# Nanobody variants against a bacterial poly(3-hydroxybutyrate) depolymerase

The target, poly(3-hydroxybutyrate) depolymerase: MMRLLKSLLSIACMFALFSTGNVNAQERKKPLISKTWSRIQKKSYDFKDAGKEMEYCLYVPSKYDQSKKTPLMLALHGLGSNPQQIIRYPGLTELAEEYGYIIAAPMGYNSSGWYGNAPPFLKANPSNLYELSEQDVMNVLGICRKDFNIDADRMYLMGHSMGGGGTLHLGIKYPDLWAGLAPIAPAVFRKPDELEKMKHVPVILVQGEKDNLVPARRVRPWAEKMKELKMTHEYIEVPGGDHINVIDEMPKIFDFLNQHKKSEKK

The starting nanobody, numbered sequentially along the chain: EVQLVESGGRLVRTGGSLRLSCAASGSIDSAAFLGWFRQAPGKEREVVALIVKSDGNTWHADFVKGRFTISRDNAKNTVYLQMNSLKPEDTAVYYCAAFSFAGVRDYWGQGTQVTVSS

In silico complex, binder last:
Amino acid sequence: MMRLLKSLLSIACMFALFSTGNVNAQERKKPLISKTWSRIQKKSYDFKDAGKEMEYCLYVPSKYDQSKKTPLMLALHGLGSNPQQIIRYPGLTELAEEYGYIIAAPMGYNSSGWYGNAPPFLKANPSNLYELSEQDVMNVLGICRKDFNIDADRMYLMGHSMGGGGTLHLGIKYPDLWAGLAPIAPAVFRKPDELEKMKHVPVILVQGEKDNLVPARRVRPWAEKMKELKMTHEYIEVPGGDHINVIDEMPKIFDFLNQHKKSEKK
Amino acid sequence: EVQLVESGGRLVRTGGSLRLSCAASGSIDSAAFLGWFRQAPGKEREVVALIVKSDGNTWHADFVKGRFTISRDNAKNTVYLQMNSLKPEDTAVYYCAAFSFAGVRDYWGQGTQVTVSS
């Protein structure tokens, strides 16, 4: 118990994939800057319950048509990170453009909000931090559904590290909202048995074999439980993968999520 | 490049106190959080405490809660671990680490030995 909880509290931040932009395109070993990044919008809203303006990032595909229902993915950043960084994960906006997805990245109140997935050993500051963090995600979801013709049967949740834990937490708490989940290297403080509450929700679970912050041994019981419950799922344990390079699995994440919608019958 | 240098590890008796320091040379502006880790002989490296750079939030492992406190001095670019009520089980090499948001890499110090005698 204590070793599991301690490892689950190990958090990697996720980051903007190359803050300086010093890429030499001729070498092709350097980070790529996606042309779709020019379409990323920095947005905000009045988060009245928090008494402050709250940021989020938004990507709207160039071919968005308000007369057609559009899929939505919420992207949950890691500890100490932010919406600007996760929305720029490699492949994310390019895949969103290709598949026609709106991406929204909420702040989750602050960089340590945990989206309601409260770490059992932390003092929340403010005392309702985790509640505000979850509410911010749900507020951004509501804003997207108000501003765009969102397909309620194709709403997806993806998150990395702290955000991966948030993905599972929000999947368990609101199992009827999501057409699919993509927890990446998730830091979770709940028991895998709680997957019973969301066993109808498809999940693609991505984990690095050599992750020093969220050890694979803590994530494998979640995959085992999904198998035991006969859930629609995929578990990718990247050989030699660390906490960061598992993000390279984004194409597989989109392929899996795009195959599922809430109205499907088994 | 960033270098992390731990100091303050020494021999103490059970029940004693010790403060570890980790000085960062170079910029840690890209770091998301900083932490203390430990590794006892024959055991896995384990996280002891974390501090988030942007908002100062802290986390402590359950096995040290109430006994150890992580803190940071922004002006000195230094992270501390106050260790009270030390037990023989706390004997380990203690490492300071910084973890980047920018994805460049993680930085680790070379460690400082803490030995708690019965």
């Amino acid at each position: 118990m204590m070793r599991l909880l301690k490892s689950l509290l190990s958090i990697a931040c996720m980051f903007a994939l190359f803050s300086t932009g010093n890429v030499n395109a001729q070498e092709r070993k350097k980070p790529l800057i996606s042309k779709t990044w020019s379409r990323i919008q920095k947005k905000s809203y009045d988060f009245k319950d928090a008494g402050k303006e709250m940021e989020y990032c938004l990507y709207v595909p160039s071919k968005y048509d308000q007369s057609k229902k559009t899929p939505l993915m919420l992207a949950l950043h890691g500890l100490g990170s932010n919406p600007q960084q996760i929305i720029r994960y490699p492949g994310l906006t390019e895949l969103a453009e290709e598949y026609g997805y709106i991406i929204a990245a909420p702040m989750g109140y602050n960089s340590s909000g945990w989206y309601g997935n409260a770490p059992p050993f932390l003092k929340a500051n403010p005392s309702n931090l985790y509640e505000l963090s979850e509410q911010d995600v749900m507020n951004v979801l509501g804003i997207c559904r108000k501003d765009f013709n969102i397909d309620a049967d194709r709403m997806y949740l993806m998150g990395h590290s702290m955000g991966g834990g948030g993905t599972l937490h929000l999947g368990i708490k609101y199992p009827d909202l999501w057409a699919g989940l993509a927890p990446i290297a998730p830091a979770v403080f709940r028991k895998p048995d709680e997957l019973e509450k969301m066993k109808h929700v498809p999940v693609i679970l991505v984990q690095g074999e050599k992750d020093n912050l969220v050890p694979a041994r803590r994530v494998r019981p979640w995959a085992e439980k999904m198998k035991e419950l006969k859930m629609t799922h995929e578990y990718i344990e990247v050989p030699g993968g660390d906490h960061i390079n598992v993000i390279d699995e984004m194409p597989k994440i989109f392929d899996f999520l795009n195959q599922h919608k809430k109205s499907e019958k088994k | 490049e960033v270098q992390l240098v731990e100091s303050g590890g020494r021999l103490v008796r059970t029940g004693g106190s010790l403060r570890l320091s980790c000085a960062a040379s170079g910029s840690i502006d890209s770091a998301a959080f900083l932490g203390w880790f430990r590794q006892a002989p024959g055991k896995e490296r384990e996280v002891v405490a974390l501090i988030v750079k942007s908002d100062g939030n802290t986390w402590h492992a359950d096995f040290v809660k109430g006994r150890f406190t992580i803190s940071r001095d922004n002006a000195k670019n230094t992270v501390y671990l106050q260790m009270n009520s030390l037990k023989p089980e706390d004997t380990a090499v203690y490492y300071c680490a910084a973890f980047s948001f920018a994805g460049v890499r993680d930085y680790w110090g070379q460690g400082t030995q803490v030995t708690v005698s019965s």

All structures and binding changes here are computed by a model that judges predicted interfaces, and none is measured.

## CDR2 and the neighboring loops

The first design is L50W+N57S, both in CDR2. In the starting nanobody, our initial baseline, Leu50 has no steady target contact and Asn57 rests against target Ser112. Per the model, binding moves downward. The variant cannot be placed reliably on the target, so there are no contacts to tell us which edit is responsible.

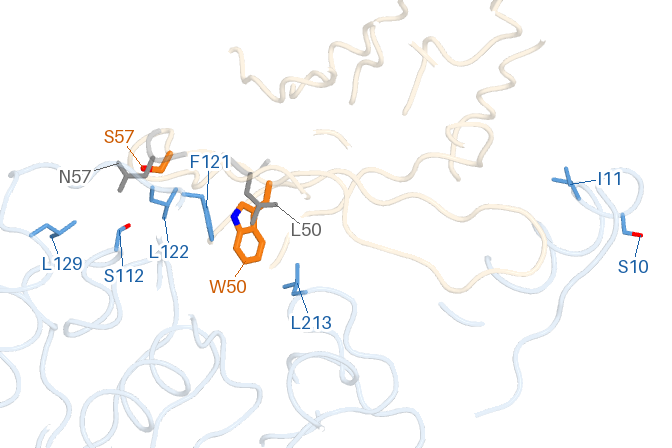
L50W+N57S near target Ser112, Phe121 and Leu213, with old side chains gray, new ones orange and target residues blue. These views use one predicted model apiece and draw its polar contacts as dashes; the description keeps to bonds found in a majority of the models.

D55N+G103E neutralizes Asp55, which hydrogen-bonds to target Ser111 and Ser112, and puts an acid at CDR3's Gly103, which has no steady partner. Basically, the pair pushes predicted binding down. The pose is uncertain. An amide may accept those hydrogen bonds less well than a carboxylate, or CDR3 may need glycine's flexibility.

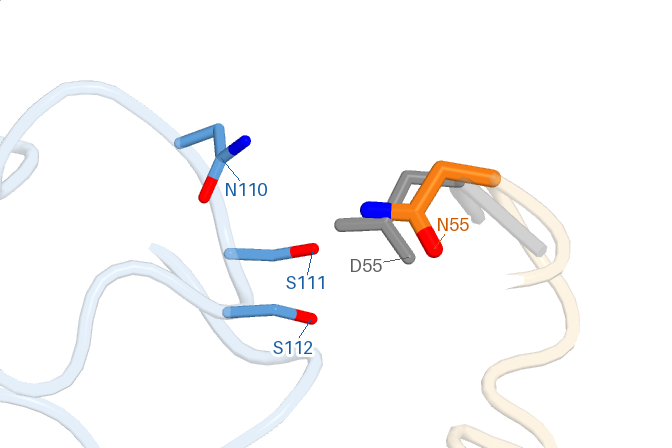
D55N, laid onto the baseline pose, beside target Asn110, Ser111 and Ser112.

A32Q+S54L enlarges two small residues: Ala32 in CDR1, lying against target Gly80, and Ser54, hydrogen-bonded to target Ser111. If the binder acquires both edits, the complex is expected to be less stable. No dependable pose emerges. Leucine lacks serine's hydroxyl and glutamine may be too long for its spot, but the effects cannot be separated.

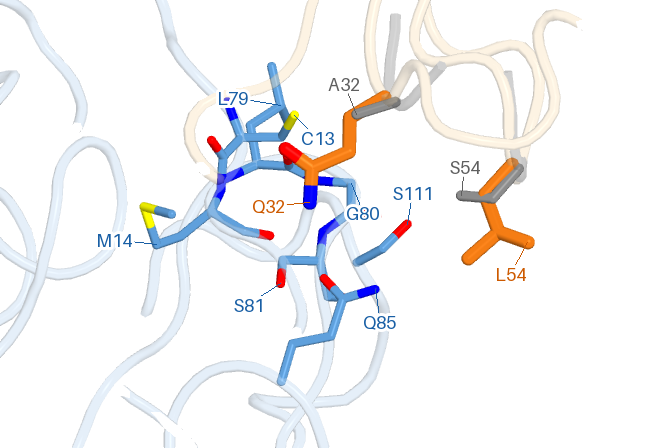
A32Q+S54L, overlaid on the baseline pose, with target Gly80, Gln85 and Ser111.

V52A trims a CDR2 valine that sits against target Leu79. Relative to the baseline, it seems to disfavor complex formation in the model. The resulting geometry is unclear, but this edit stands alone, and alanine is plausibly too short to keep the hydrophobic contact.

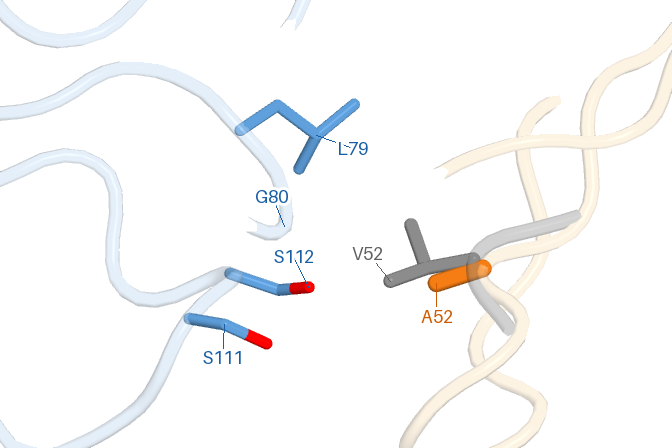
V52A, placed on the baseline pose, near target Leu79 and Gly80.

## In and around CDR3

D29S+A102G changes Asp29 in CDR1, which has no steady contact, and Ala102 in CDR3, which grazes target Ser19. The predicted outcome is a more stable complex, and both edits enter the baseline. Ser29 still has no partner and Gly102 only brushes target Gln85, but the pose shifts: binder Phe33, Arg45 and Phe101 gain contacts with target Leu79, Asn212 and Ser161, respectively. The benefit probably comes from this reseating, which either edit could allow.

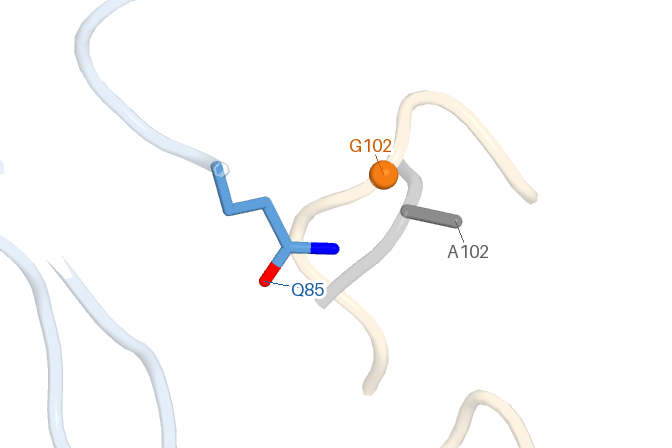
A102G beside target Gln85, with the earlier binder laid onto the variant's pose.

V52W+D106Y puts aromatics in place of Val52, on target Leu79, and Asp106, which lies near the like charge of target Asp242. These edits make the nanobody bind far worse in the prediction, with no trustworthy pose. Removing a repulsion should help in principle, so I suspect the added bulk at one or both sites.

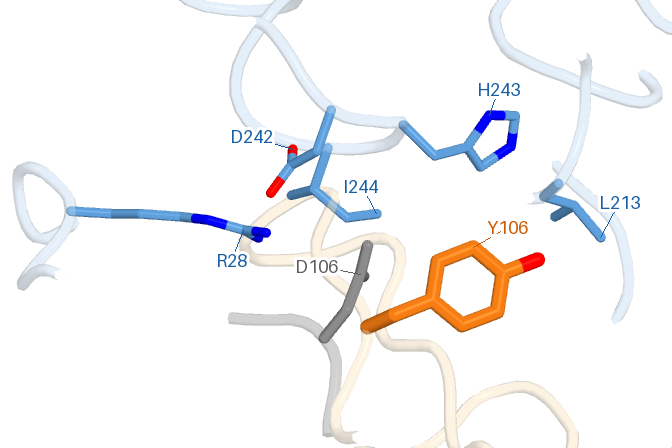
D106Y, laid onto the baseline pose, near target Asp242, His243 and Ile244.

G102H+V104W enlarges Gly102, at the edge of target Gln85, and Val104, in glancing contact with target Arg28 and Ile244. Modelled binding moves downward from the baseline. The model settles on no clear arrangement, so crowding is only a guess, though a light contact need not mean there is room for a ring.

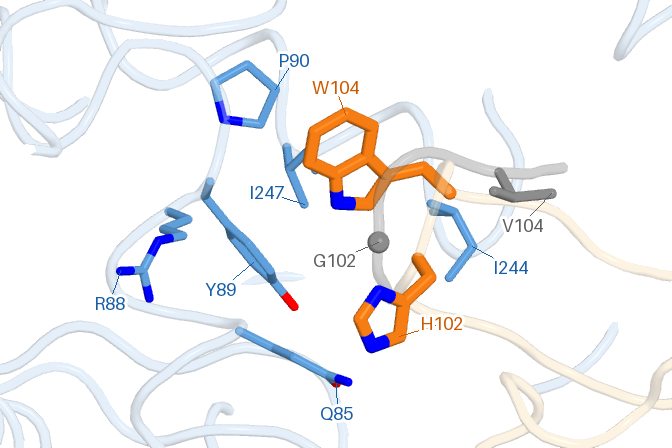
G102H+V104W with target Gln85, Tyr89, Pro90 and Ile244.

S100I+G102H pairs the same histidine with an edit at Ser100, which skims target Ile244. This combination pushes predicted binding down and leaves the pose unresolved. The shared histidine is a natural suspect, although it is never tested alone.

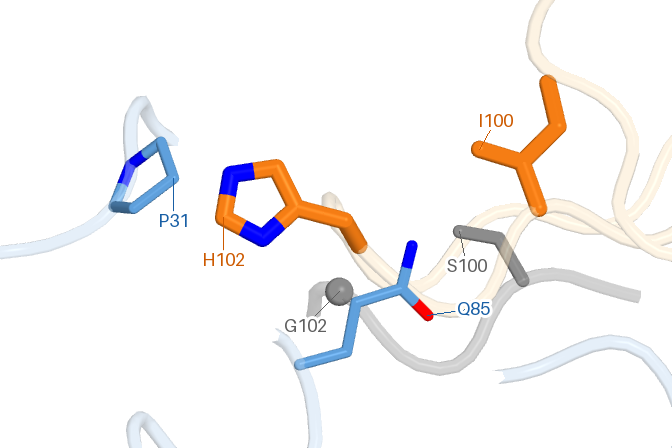
S100I+G102H with target Pro31 and Gln85.

F101Q+G102V changes Gly102 along with Phe101, whose ring nestles among target Gly78, Ser81, His160, Ser161 and Ile244. With these edits, the complex is expected to be less stable. There is no reliable structure to inspect, but glutamine would hardly fill the ring's space, and valine may restrict the loop's backbone.

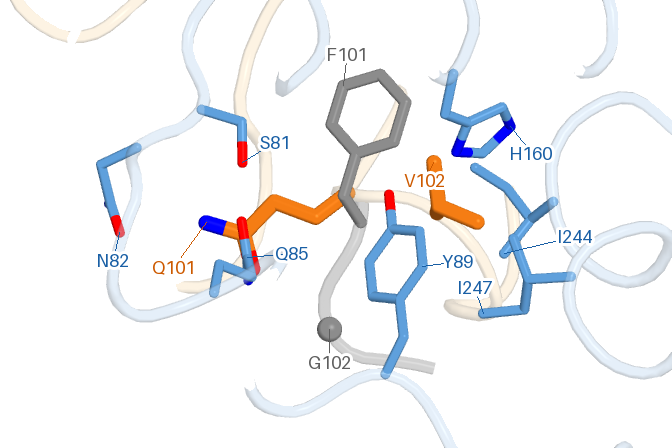
F101Q+G102V, overlaid on the baseline pose, with target Ser81, Gln85, His160 and Ile244.

## Around target Gly80 and Gln85

A32N puts a short amide in place of the CDR1 methyl group lying against target Gly80. Relative to the baseline, it is predicted to favor complex formation strongly, and it is carried forward. Asn32 hydrogen-bonds to the target's Gly80 backbone and to Gln85, while fitting against Gly80 and Ser81. Further off, binder Phe99 meets target His243, and binder Asp106 gains backbone-mediated hydrogen bonds with target Asp242 and His243. Asparagine seems to have the reach and polarity for this patch. The earlier glutamine may have overshot it, or been let down by S54L.

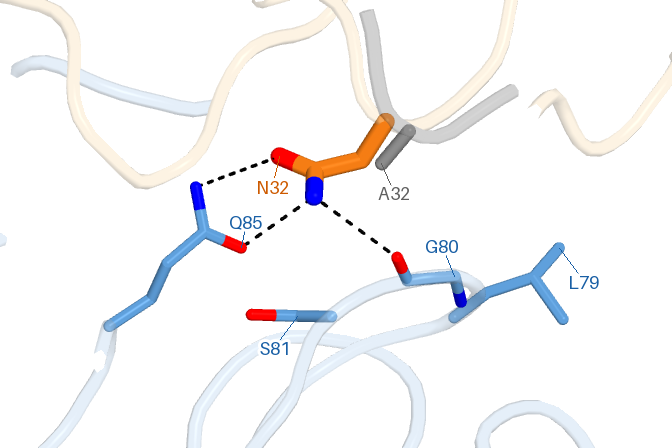
A32N with target Leu79, Gly80, Ser81 and Gln85.

K53V+G102A replaces Lys53, a CDR2 residue without a steady contact, and restores alanine at Gly102, beside target Gln85. The computed outcome is a destabilized complex. Neither position changes partners, but binder Asn32 loses target Ser81, and binder Asp106 loses its backbone hydrogen bond to target Asp242. The extra methyl may nudge the loops, which would fit the other replacements of Gly102.

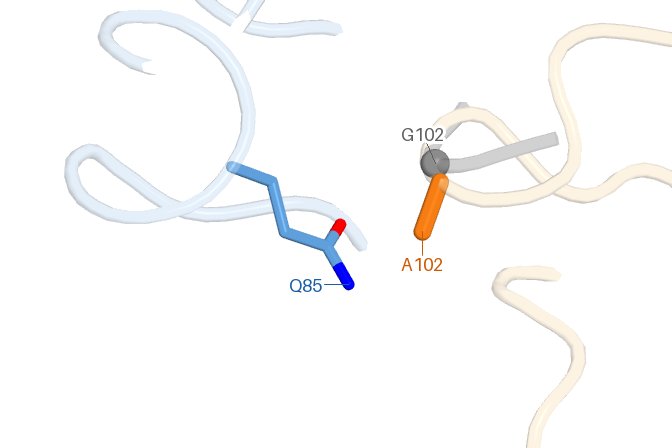
G102A beside target Gln85, with the baseline binder laid onto the variant's pose.

## The loops facing target Ser111 and Asp242 to Ile244

S54N+G103Y alters Ser54, the hydrogen-bond partner of target Ser111, and Gly103, which now just reaches target Ile244. In the model, the pair makes the nanobody bind far worse. Tyr103 finds target Pro31 and Pro90, but the pose shifts and Asn54 has no steady contact. Although binder Asp55 picks up target Ser111, binder Arg45, Leu50 and Phe99 come away from target Asn212, Leu213 and His243. The new contacts apparently cannot repay those losses.

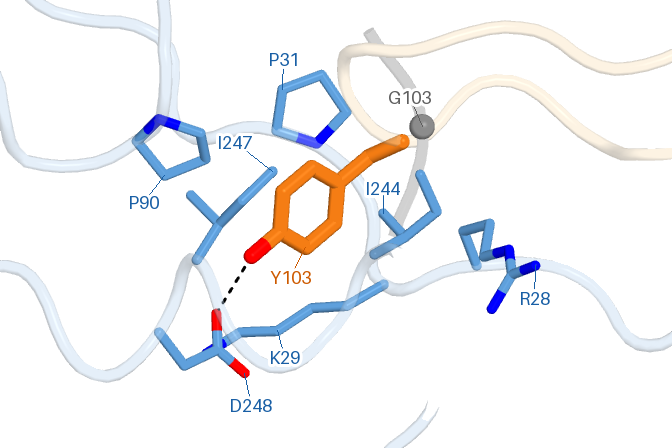
G103Y with target Pro31, Pro90, Ile244 and Ile247.

S100N+D106S changes Ser100, still skimming target Ile244, and Asp106, which bonds to target Asp242 and His243 despite the like charge. Predicted binding moves essentially neither up nor down, and the baseline stays. Asn100 remains peripheral, while Ser106 hydrogen-bonds to target Asp242 without the repulsion. Binder Phe37, Val47 and Val104 gain packing as Phe33 and Phe99 lose it, so this looks like an even trade.

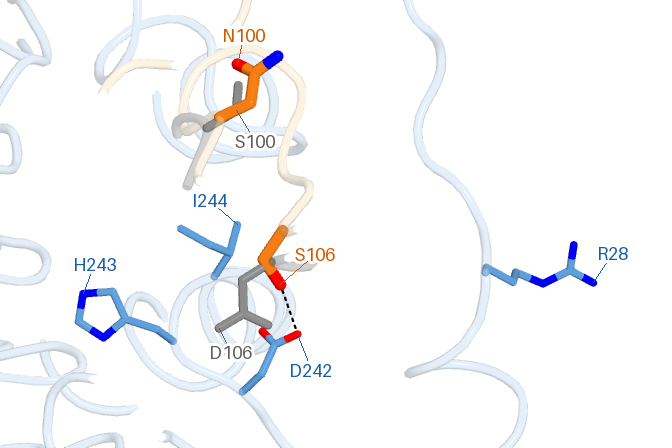
S100N+D106S with target Asp242, His243 and Ile244.

S27L+F101W edits Ser27, which has no steady partner, and Phe101, enclosed by target residues including Tyr89, His160 and Ile244. Together they push computed binding sharply down. Leu27 makes no steady contact either. Trp101 adds a hydrogen bond to the target's Leu79 backbone and reaches His243, but loses Tyr89, and binder Asn32 slips off target Ser81. These contacts do not explain so large a drop, though the bigger ring may strain the fit.

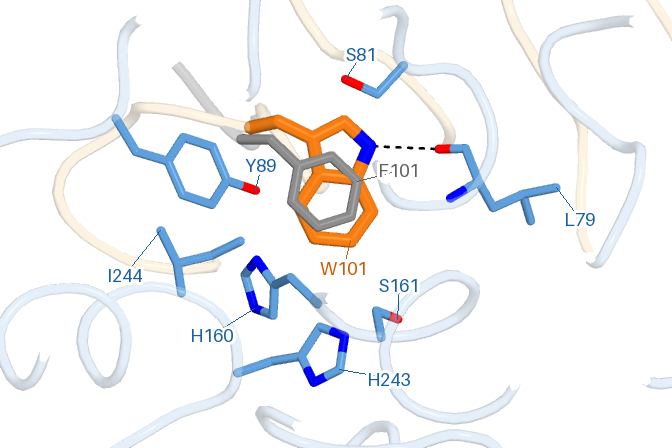
F101W among target Leu79, Tyr89, His160, His243 and Ile244.

## Between target Leu79 and Leu213

F33L+K53V changes Phe33, which spans target Leu79 and Leu213, and the unengaged Lys53. Against the baseline, the pair seems to favor complex formation in the model, and both edits are kept. Leu33 touches only target Leu79, and Val53 has no steady contact. Binder Phe37 now meets target Asn212, and binder Phe101 reaches target His243, so a smaller side chain at 33 may let the rest settle closer.

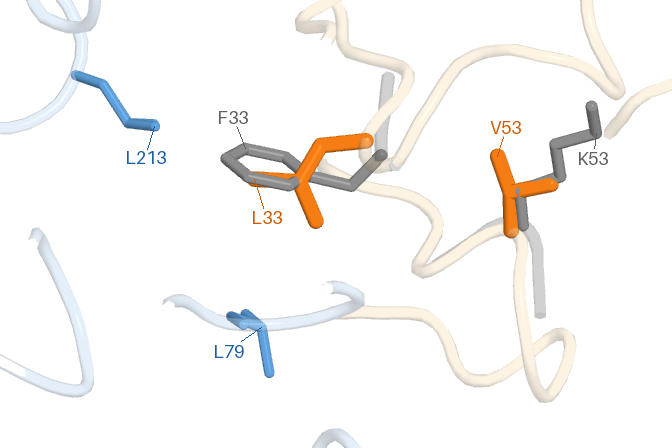
F33L+K53V with target Leu79 and Leu213.

L33F returns the leucine on target Leu79 to phenylalanine while keeping Val53. The complex is predicted to be less stable than the baseline. The ring regains target Leu213, but the contacts just gained by binder Phe37 and Phe101 disappear. This isolates leucine as the preferred residue at 33 and leaves Val53's own contribution unknown.

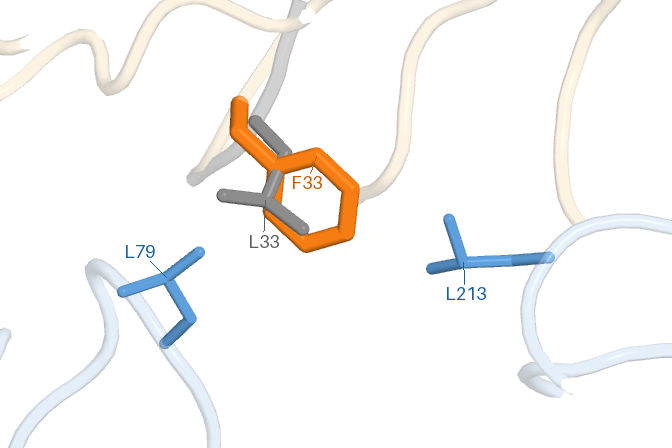
L33F near target Leu79 and Leu213, with the baseline binder laid onto the variant's pose.

## The whole interface

The best design is D29S+A32N+F33L+K53V+A102G, predicted to bind far better than the start and with a confidently modelled interface: EVQLVESGGRLVRTGGSLRLSCAASGSISSANLLGWFRQAPGKEREVVALIVVSDGNTWHADFVKGRFTISRDNAKNTVYLQMNSLKPEDTAVYYCAAFSFGGVRDYWGQGTQVTVSS

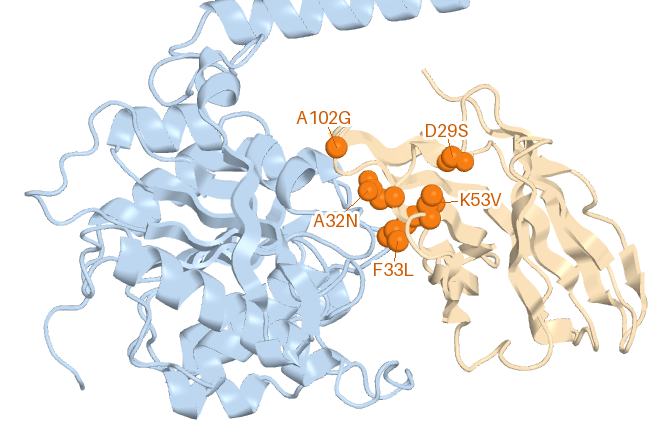
The final complex, with the target pale blue, the binder pale orange and side chains that differ from the start as orange spheres.

The predictions favor a short amide at binder position 32, bonding to the target's Gly80 backbone and Gln85, and medium aliphatic side chains, Leu33 and Val52, against target Leu79. In CDR3 they favor phenylalanine at 101, against target His160, Ser161 and Ile244, followed by glycines at 102 and 103 and a modest hydrophobe at 104. These CDR3 preferences rest on paired edits, as does the case for keeping the small polar Ser54 and Asp55 on target Ser111 and Ser112.

The remaining modelled interface is largely nonpolar, with binder Phe37, Leu50 and Phe99 around target Leu213, and binder Trp59 on target Phe121 and Leu122. Binder Arg45 and Trp108 lie against target Asn212, and binder Glu44 forms a salt bridge with target Arg217.

The predictions mainly disfavor added bulk: every design that introduces tryptophan, tyrosine or histidine falls below its baseline, even when the ring makes new contacts. Trimming Val52 to alanine also costs predicted binding, so the model appears to reward side chains just large enough to reach their partners without displacing their neighbors.